Researcher: A lone phenylalanine on a helix stands out at this site, because everything around it is strand or loop. The protein is a MoaD/ThiS family member from Candidatus Bathyarchaeota archaeon, and the binder is a nanobody.

Target sequence: MVMKVKIKYGGLFSELTKKEGEELILDGESLNVSQLIAKLFNTYIDLAKFFENSPTKIFEYSMIFVNNKIVNPNEMSSTRLSGDDLVMFMPVVTGG

Starting nanobody: QVQLVESGGGLVQAGGSLRLSCAASGSDFNVVAQGWYRQAPGKQRELVATINVYGGTNYADSVKGRFTISRDNAKNTVYLQMNSLKPEDTAVYYCRHQIFEDVQMVSYWGQGTQVTVSS

The predicted pose of the binder on its target:
């Protein structure tokens, strides 16, 4: 089964990937947010370097949303992705 | 729709303490940041303290070490513990909730609560 996930990159993710977004086609039947992050770190060396290959460091700089629902750090492995899901990486809000 | 209610303000002697609370009515919203702002008469509103969705905090230099922001997610409530109060802390204090919904950021503000610090 082929699954397609939509990704939007905000802030630091846009800078480090050089993209505003992409569609990622996956061959596996199941993928969670932790596995998605691992694939992005393997694809984008600047992203991996900045976050030191540590997915939890992402949350110092960014929020992760799946279909407009926030993903907390302890939920990455339990947040499963389905076809046409939207994953958004956005900078944390500092209150400005 | 979200409504914010501040409480805990009042008159206090310099060196004293107050705890402000800001409760949000409503449920099931993505709060991505909460904060306290203040406005003294004739001055612009200024940031006092913020807390983001993951617990990161930020403070104005003038209140660092004296004020502490915290929250209780179960009650949708943010707090500001104000210690070692000074007359220059006198202001109307406003809470702010920033909510993410439908790929948009929306801010809600309370009506404000007066804090007066006498010398």
């Amino acid at each position: 089964m082929v699954m397609k996930v939509k990704i939007k990159y905000g802030g630091l993710f846009s800078e480090l990937t050089k993209k505003e977004g992409e569609e990622l086609i996956l061959d596996g039947e199941s993928l969670n947010v932790s596995q998605l992050i691992a694939k992005l770190f393997n694809t984008y060396i600047d992203l991996a370097k900045f976050f030191e290959n540590s997915p939890t460091k992402i949350f110092e700089y960014s929020m992760i949303f799946v279909n407009n629902k926030i993903v907390n750090p302890n939920e990455m492995s339990s947040t499963r992705l389905s076809g046409d899901d939207l994953v958004m990486f956005m900078p944390v809000v500092t209150g400005g | 729709q979200v409504q914010l209610v501040e409480s805990g303000g009042g008159l206090v002697q310099a060196g004293g303490s107050l705890r402000l609370s800001c409760a949000a009515s409503g449920s099931d919203f993505n709060v991505v940041a909460q904060g306290w702002y203040r406005q003294a008469p004739g001055k612009q509103r200024e940031l006092v303290a913020t807390i983001n969705v993951y617990g990161g905090t930020n403070y104005a230099d003038s209140v660092k070490g004296r004020f502490t922001i915290s929250r209780d997610n179960a009650k949708n409530t943010v707090y500001l513990q104000m210690n070692s109060l000074k007359p220059e802390d006198t202001a109307v204090y406003y809470c702010r909730h920033q909510i993410f919904e439908d790929v948009q950021m929306v801010s809600y503000w309370g009506q404000g609560t007066q804090v007066t610090v006498s010398s």

Both chains are numbered sequentially, so the nanobody numbers follow no antibody scheme. What meets that phenylalanine, the target's Phe59?

Modeller: The binder's Tyr54, in the second binding loop (CDR2). Bear in mind that structures and binding effects here are all computed, not measured. In the model, CDR1 and CDR3 cover the neighbouring strands and the loops around Asn68 and Val93.

Researcher: The first candidate puts serine in place of Ala33 and leucine in place of Tyr54. What is at stake?

Modeller: Ala33, in CDR1, rests against the target's Val93. Tyr54 covers Phe59, Met63, Ile70, Pro73 and Val92, and its side chain hydrogen-bonds the backbone of Val71. Predicted affinity falls sharply, so the working design stays as it is. Neither new side chain gets a reliable placement. Leucine has no hydroxyl to keep that hydrogen bond, a likely part of the loss, though the pair can't be separated.

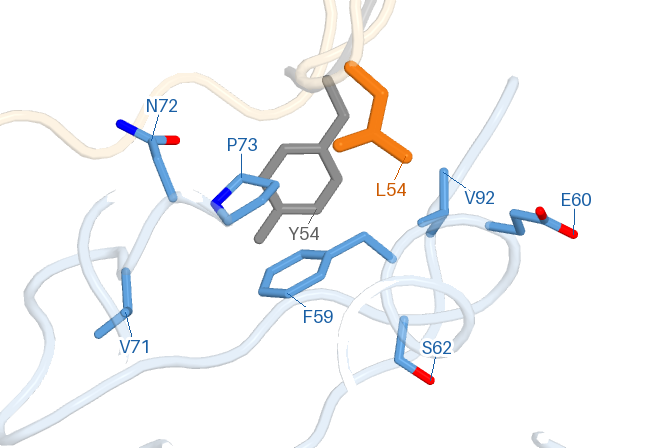
Leucine in place of Tyr54, with the old side chain gray, the new one orange and target residues including Phe59, Val71, Pro73 and Val92 blue. Each close-up shows one of several predicted models, with close polar atoms joined by dashes; the discussion ignores those that don't recur across predictions.

Researcher: Next, aspartate in place of Asn52, also in CDR2.

Modeller: Asn52 only grazes the target's Val92 and Val93. Predicted binding is essentially unchanged, and the mutation is not carried forward. Asp52 does settle against Val92, but the binder's Phe100 loses its contact with Met90. Those small shifts may simply offset each other.

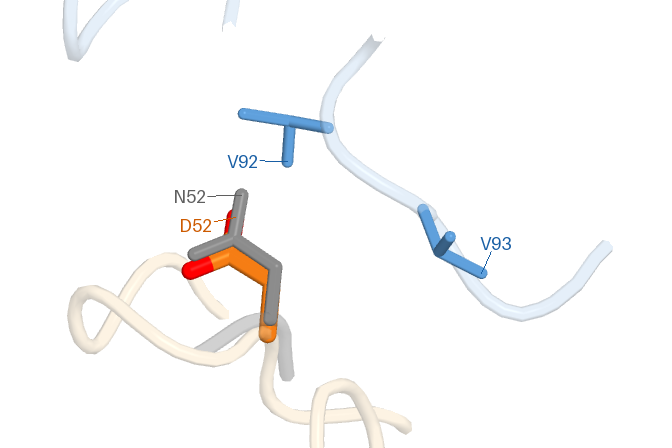
Aspartate in place of Asn52, near the target's Val92 and Val93.

Researcher: What about asparagine in place of Tyr54 together with histidine in place of Phe100?

Modeller: Tyr54 has the broad contacts already described. Phe100, in CDR3, sits against the target's Phe65, Asn68, Met88 and Met90. The double mutation is expected to hurt, and the working design stands. The model is unsure where either new side chain goes. Both replacements are more polar than the aromatics they displace, which probably suits this greasy surface poorly.

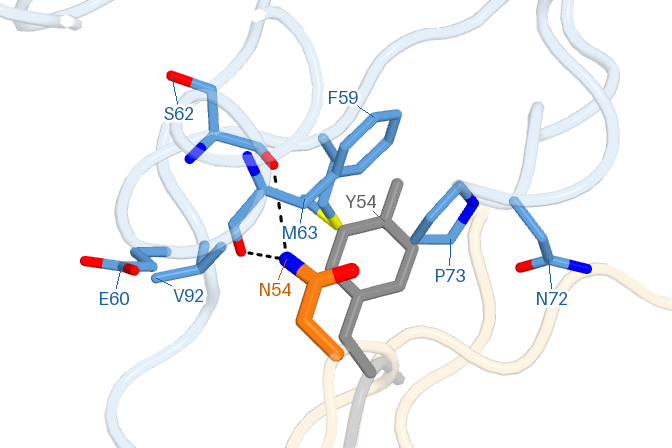
Asparagine in place of Tyr54, near the target's Phe59, Met63, Pro73 and Val92.

Researcher: A four-part candidate: leucine in place of Tyr54, tyrosine in place of Gln98, methionine in place of Phe100 and histidine in place of Val103.

Modeller: Tyr54 and Phe100 are the large contact makers. Gln98 brushes Val93, while Val103 lies against Met88 and hydrogen-bonds Asn68 through its own backbone. Predicted binding is weaker, so nothing is kept. No new side chain is placed with confidence. Loss of the Tyr54 hydroxyl may contribute, but four simultaneous changes hide the individual effects.

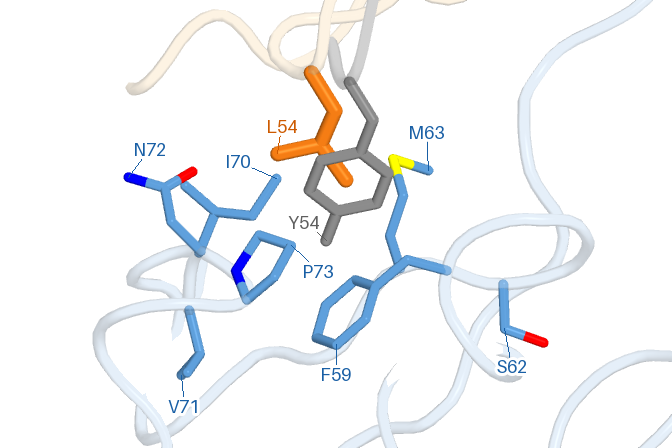
Leucine in place of Tyr54, near the target's Phe59, Met63, Ile70 and Pro73.

Researcher: Now tryptophan in place of Ala33 and tyrosine in place of Phe100.

Modeller: Ala33 touches only Val93; Phe100 fills the area around Phe65, Asn68, Met88 and Met90. Predicted affinity decreases, and the working design is retained. Neither newcomer has a dependable position. Tryptophan may be too bulky, or the tyrosine hydroxyl unwelcome among the methionines; the pair doesn't say which.

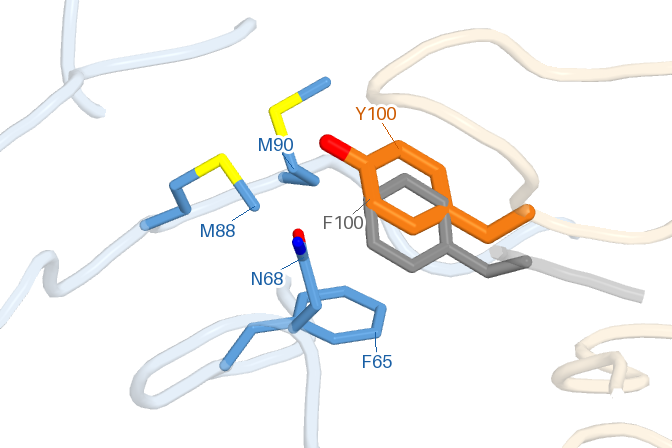
Tyrosine in place of Phe100, near the target's Phe65, Asn68, Met88 and Met90.

Researcher: Consider tyrosine in place of Gln98 with arginine in place of Val103.

Modeller: Gln98 has slight contact with Val93, and Val103 has its Met88 contact and backbone hydrogen bond to Asn68. Predicted affinity rises, and this pair becomes the working design. Tyr98 now lies against Val93. Arg103 keeps the backbone bond and reaches Leu86, while the binder's Asn58 gains a hydrogen bond to the backbone of Thr94. The larger side chains probably cover more of the target, though credit belongs to the pair.

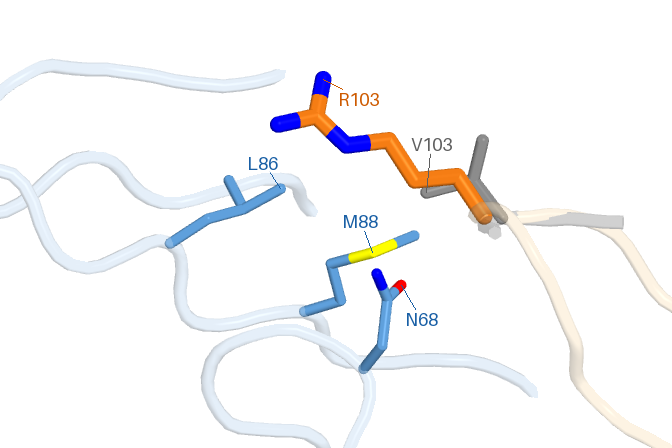
Arginine in place of Val103, near the target's Asn68, Leu86 and Met88.

Researcher: On that background, asparagine in place of Tyr54, alone this time.

Modeller: Tyr54 keeps its earlier contacts and also hydrogen-bonds the backbone of Ile64. Predicted binding is far weaker, and the mutation is dropped. Asn54 has no trustworthy placement. With a single change, the loss traces to this position: asparagine is small and lacks the aromatic ring that covers Phe59 and its neighbours.

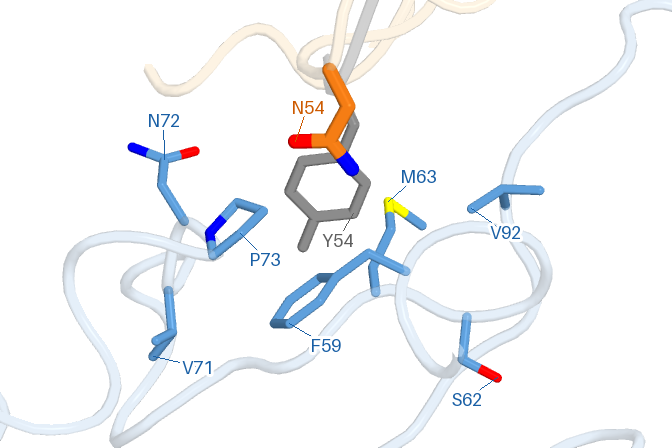
Asparagine in place of Tyr54, laid onto the earlier design's pose near the target's Phe59, Met63, Val71 and Val92.

Researcher: Then phenylalanine in place of Ala33, methionine in place of Phe100 and glutamate in place of Gln104.

Modeller: Ala33 meets Val93, Phe100 has its usual four partners, and Gln104 has no lasting contact. The trio is expected to hurt badly, so the working design is unchanged. Phe33 adds Thr94, and Arg103 gains Asn67 and the backbone of Asp84. Against that, Met100 misses Met90, Tyr54 leaves Pro73, and Tyr37 and Asn58 lose hydrogen bonds to the backbones of Gly95 and Thr94. This mixed picture doesn't explain so large a drop.

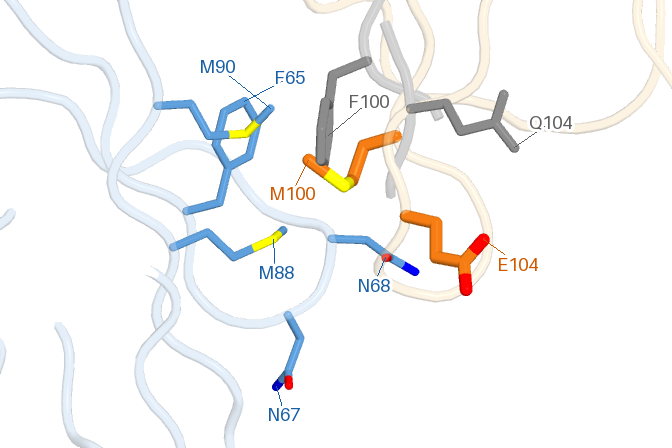
Methionine in place of Phe100 and glutamate in place of Gln104, near the target's Phe65, Asn67, Asn68 and Met88.

Researcher: Could leucine in place of Val53 do the same job?

Modeller: Val53, in CDR2, sits on the target's Met63 and Ile70. Predicted affinity falls steeply, and valine stays. Leu53 touches the same two residues, but Tyr54 loses Ile70 and its hydrogen bond to the Ile64 backbone, and Asn58 loses Thr94. The slightly larger leucine may be crowding its neighbours.

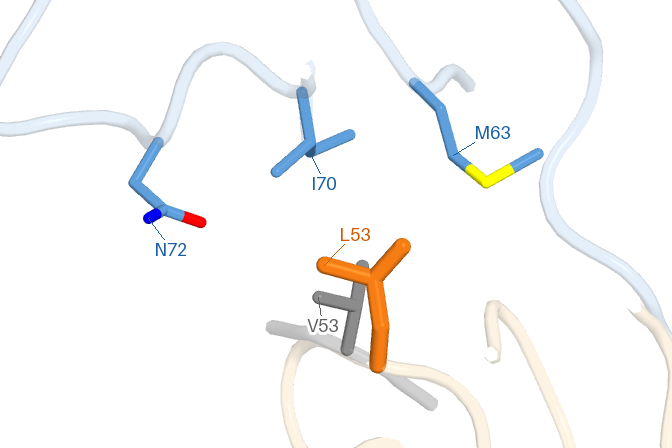
Leucine in place of Val53, near the target's Met63 and Ile70.

Researcher: And serine in place of Thr50?

Modeller: Thr50's side chain hydrogen-bonds the backbone of Thr94. Predicted binding is weaker, so threonine remains. Ser50 preserves that bond and Tyr98 picks up Gly95, yet Asn58 loses its bond to Thr94. Serine also lacks threonine's methyl group, which may matter in so close a fit.

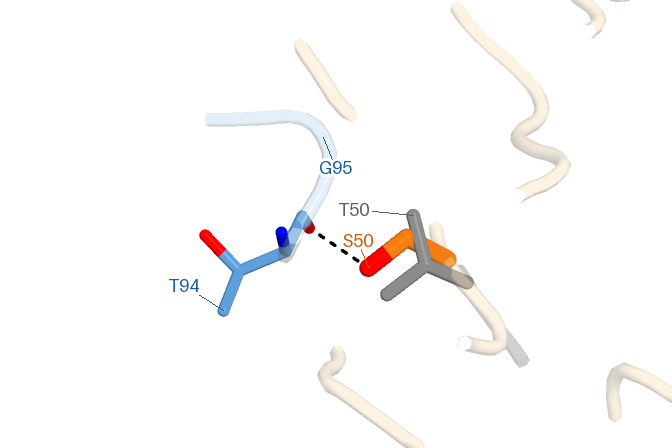
Serine in place of Thr50, near the target's Thr94 and Gly95.

Researcher: Another set of four: leucine in place of Tyr54, aspartate in place of Tyr98, methionine in place of Phe100 and tyrosine in place of Asp102.

Modeller: Tyr54 and Phe100 hold their wide contacts, Tyr98 covers Val93, and Asp102 skims Asn68. Predicted affinity drops a long way, and none of the four is adopted. All the new side chains are poorly defined. A charged aspartate facing Val93 is a plausible liability, but this candidate can't isolate it.

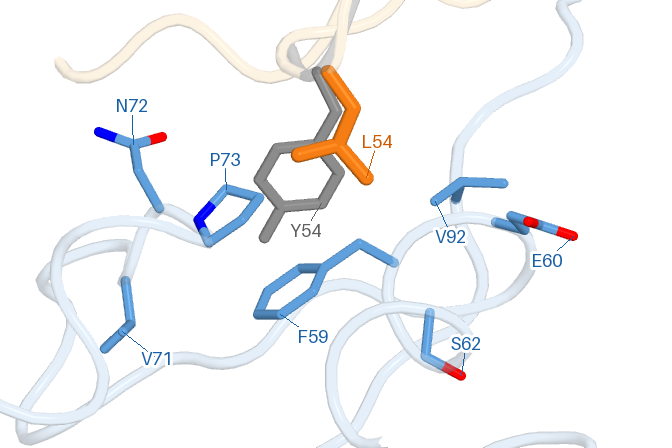
Leucine in place of Tyr54, laid onto the earlier design's pose near the target's Phe59, Ser62, Val71 and Val92.

Researcher: So test aspartate in place of Tyr98 by itself.

Modeller: There, Tyr98 rests on Val93. The mutation is expected to hurt severely, and tyrosine is kept. Asp98 makes only faint contact with Val93, Gly95 and Gly96, and Tyr54 loses its hydrogen bonds to the backbones of Ile64 and Val71. A small negative charge is probably a poor substitute for an aromatic ring beside valine.

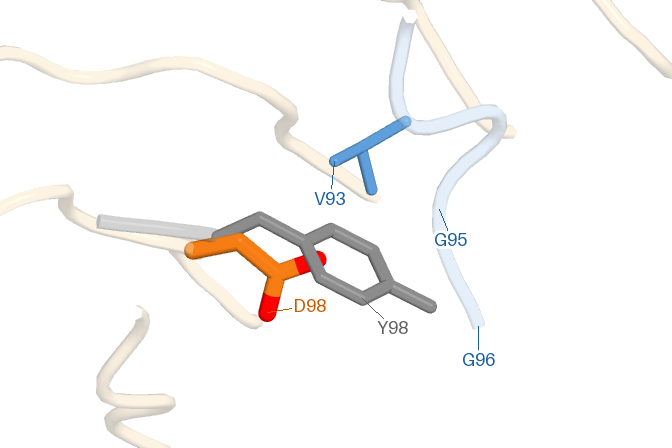
Aspartate in place of Tyr98, near the target's Val93, Gly95 and Gly96.

Researcher: Next, serine in place of Asn30, isoleucine in place of Tyr98 and methionine in place of Phe100.

Modeller: Asn30, in CDR1, hydrogen-bonds the backbone of Asn68; Tyr98 and Phe100 are as before. Predicted binding is stronger, and all three enter the working design. Ser30 bonds to the backbones of Asn68 and Ile70, and Asp28 gains hydrogen bonds to Asn68. Ile98 touches Gly95, and Met100 retains all its partners except Met90. Tyr54 gives up some bonds and Ile70. The new CDR1 bonds may outweigh that, but the three mutations share the credit.

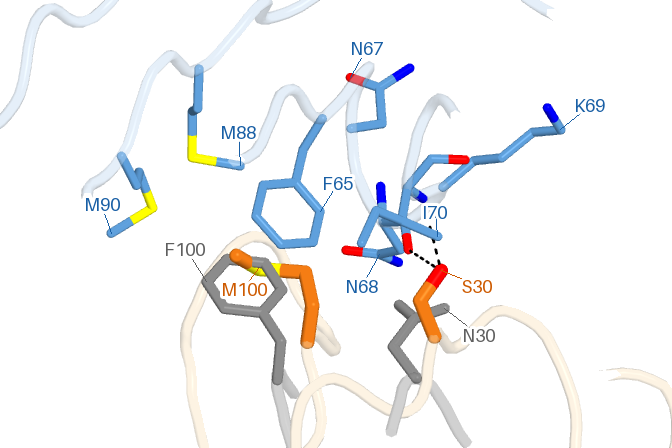
Serine in place of Asn30 and methionine in place of Phe100, near the target's Phe65, Asn68, Ile70 and Met88.

Researcher: From there: glycine in place of Phe29, arginine in place of Asn52, proline in place of Tyr54 and aspartate in place of Met100.

Modeller: Phe29 lightly touches Asn68 and Asn52 lies on Val92. Tyr54 covers Phe59, Met63 and Val92 and bonds to the Ser62 backbone; Met100 sits on Phe65, Asn68 and Met88. Predicted affinity plunges, and the set is discarded. No replacement is confidently positioned. Putting a charge in Met100's greasy surroundings likely costs something, though the four effects are entangled.

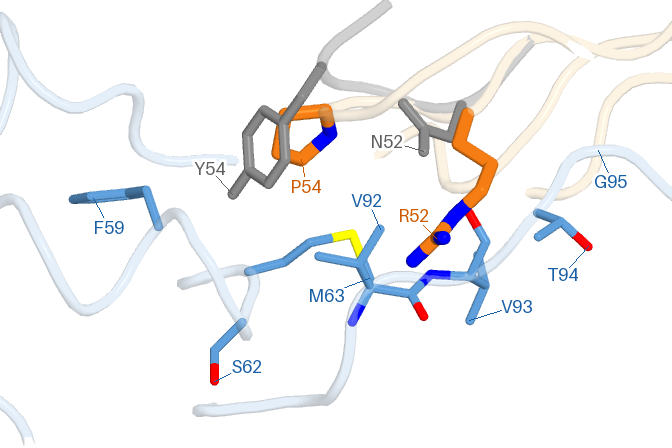
Arginine in place of Asn52 and proline in place of Tyr54, laid onto the earlier design's pose near the target's Phe59, Met63, Val92 and Val93.

Researcher: Phenylalanine in place of Ala33 returns, now alone.

Modeller: Ala33 still touches just Val93. Predicted affinity increases, and Phe33 is carried forward. It spans Val93, Thr94 and Gly95, although Thr50 and Ile98 both let go of Gly95. The larger aromatic surface is the likely gain.

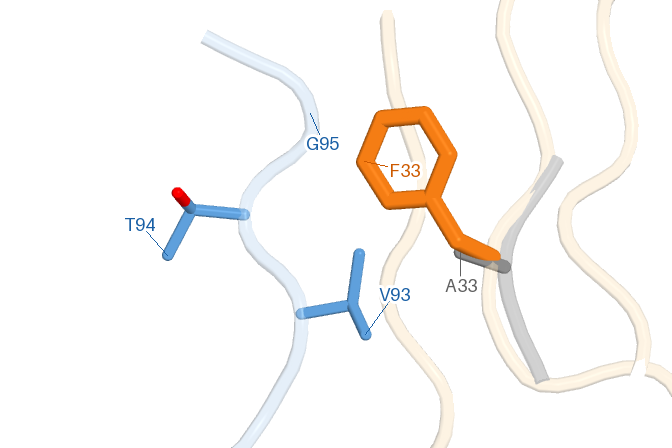
Phenylalanine in place of Ala33, near the target's Val93, Thr94 and Gly95.

Researcher: Now serine in place of Gln34, valine in place of Ile99, lysine in place of Val106 and aspartate in place of Ser107.

Modeller: None of the four old residues has a steady target contact. The group is expected to help, and it joins the working design. The new residues don't touch the target either, while Tyr37 loses its bond to Gly95 and Met105 leaves Met63. The contacts don't explain the gain.

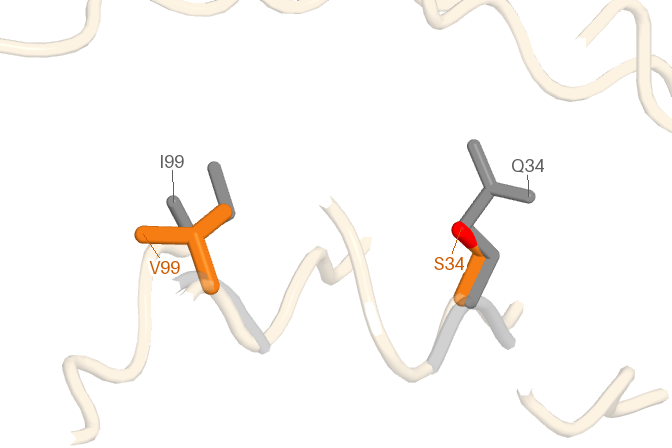
Serine in place of Gln34 and valine in place of Ile99, with no target residue close enough to be drawn.

Researcher: Which design is best overall?

Modeller: This one, with predicted binding far stronger than the start's.

Best design: QVQLVESGGGLVQAGGSLRLSCAASGSDFSVVFSGWYRQAPGKQRELVATINVYGGTNYADSVKGRFTISRDNAKNTVYLQMNSLKPEDTAVYYCRHIVMEDRQMKDYWGQGTQVTVSS

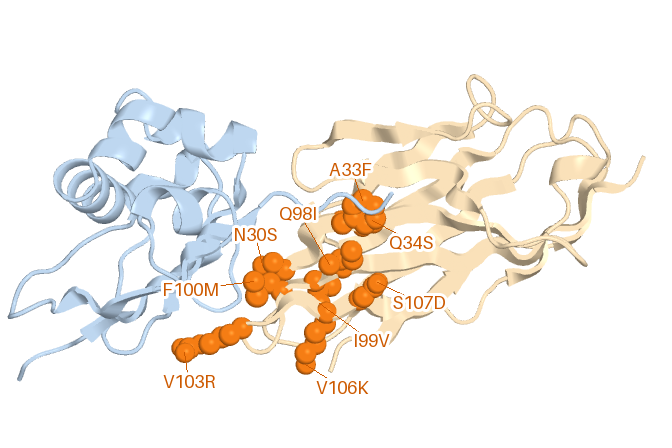
The whole complex, target pale blue and binder pale orange, with side chains that differ from the start as orange spheres.

Researcher: What does this target want from a binder?

Modeller: The predictions favor an aromatic tyrosine at 54 over Phe59 and Val92. Asparagine alone fails there, and leucine and proline appear only in losing groups. Valine at 53 and threonine at 50 are favored over even close relatives.

Beside Val93, position 33 favors phenylalanine. Position 98 accepts tyrosine or isoleucine within improving groups, but aspartate alone is strongly disfavored. Position 100 wants a greasy side chain against Phe65 and Met88: phenylalanine and methionine both occur in good designs, while tyrosine, histidine and aspartate appear only in losing combinations.

Around Asn68, small polar Ser30 and long, positive Arg103 look favorable, though neither is tested alone. Avoid giving up Tyr54 or placing an acid at 98, and treat Glu104 with caution, since its one trial is confounded.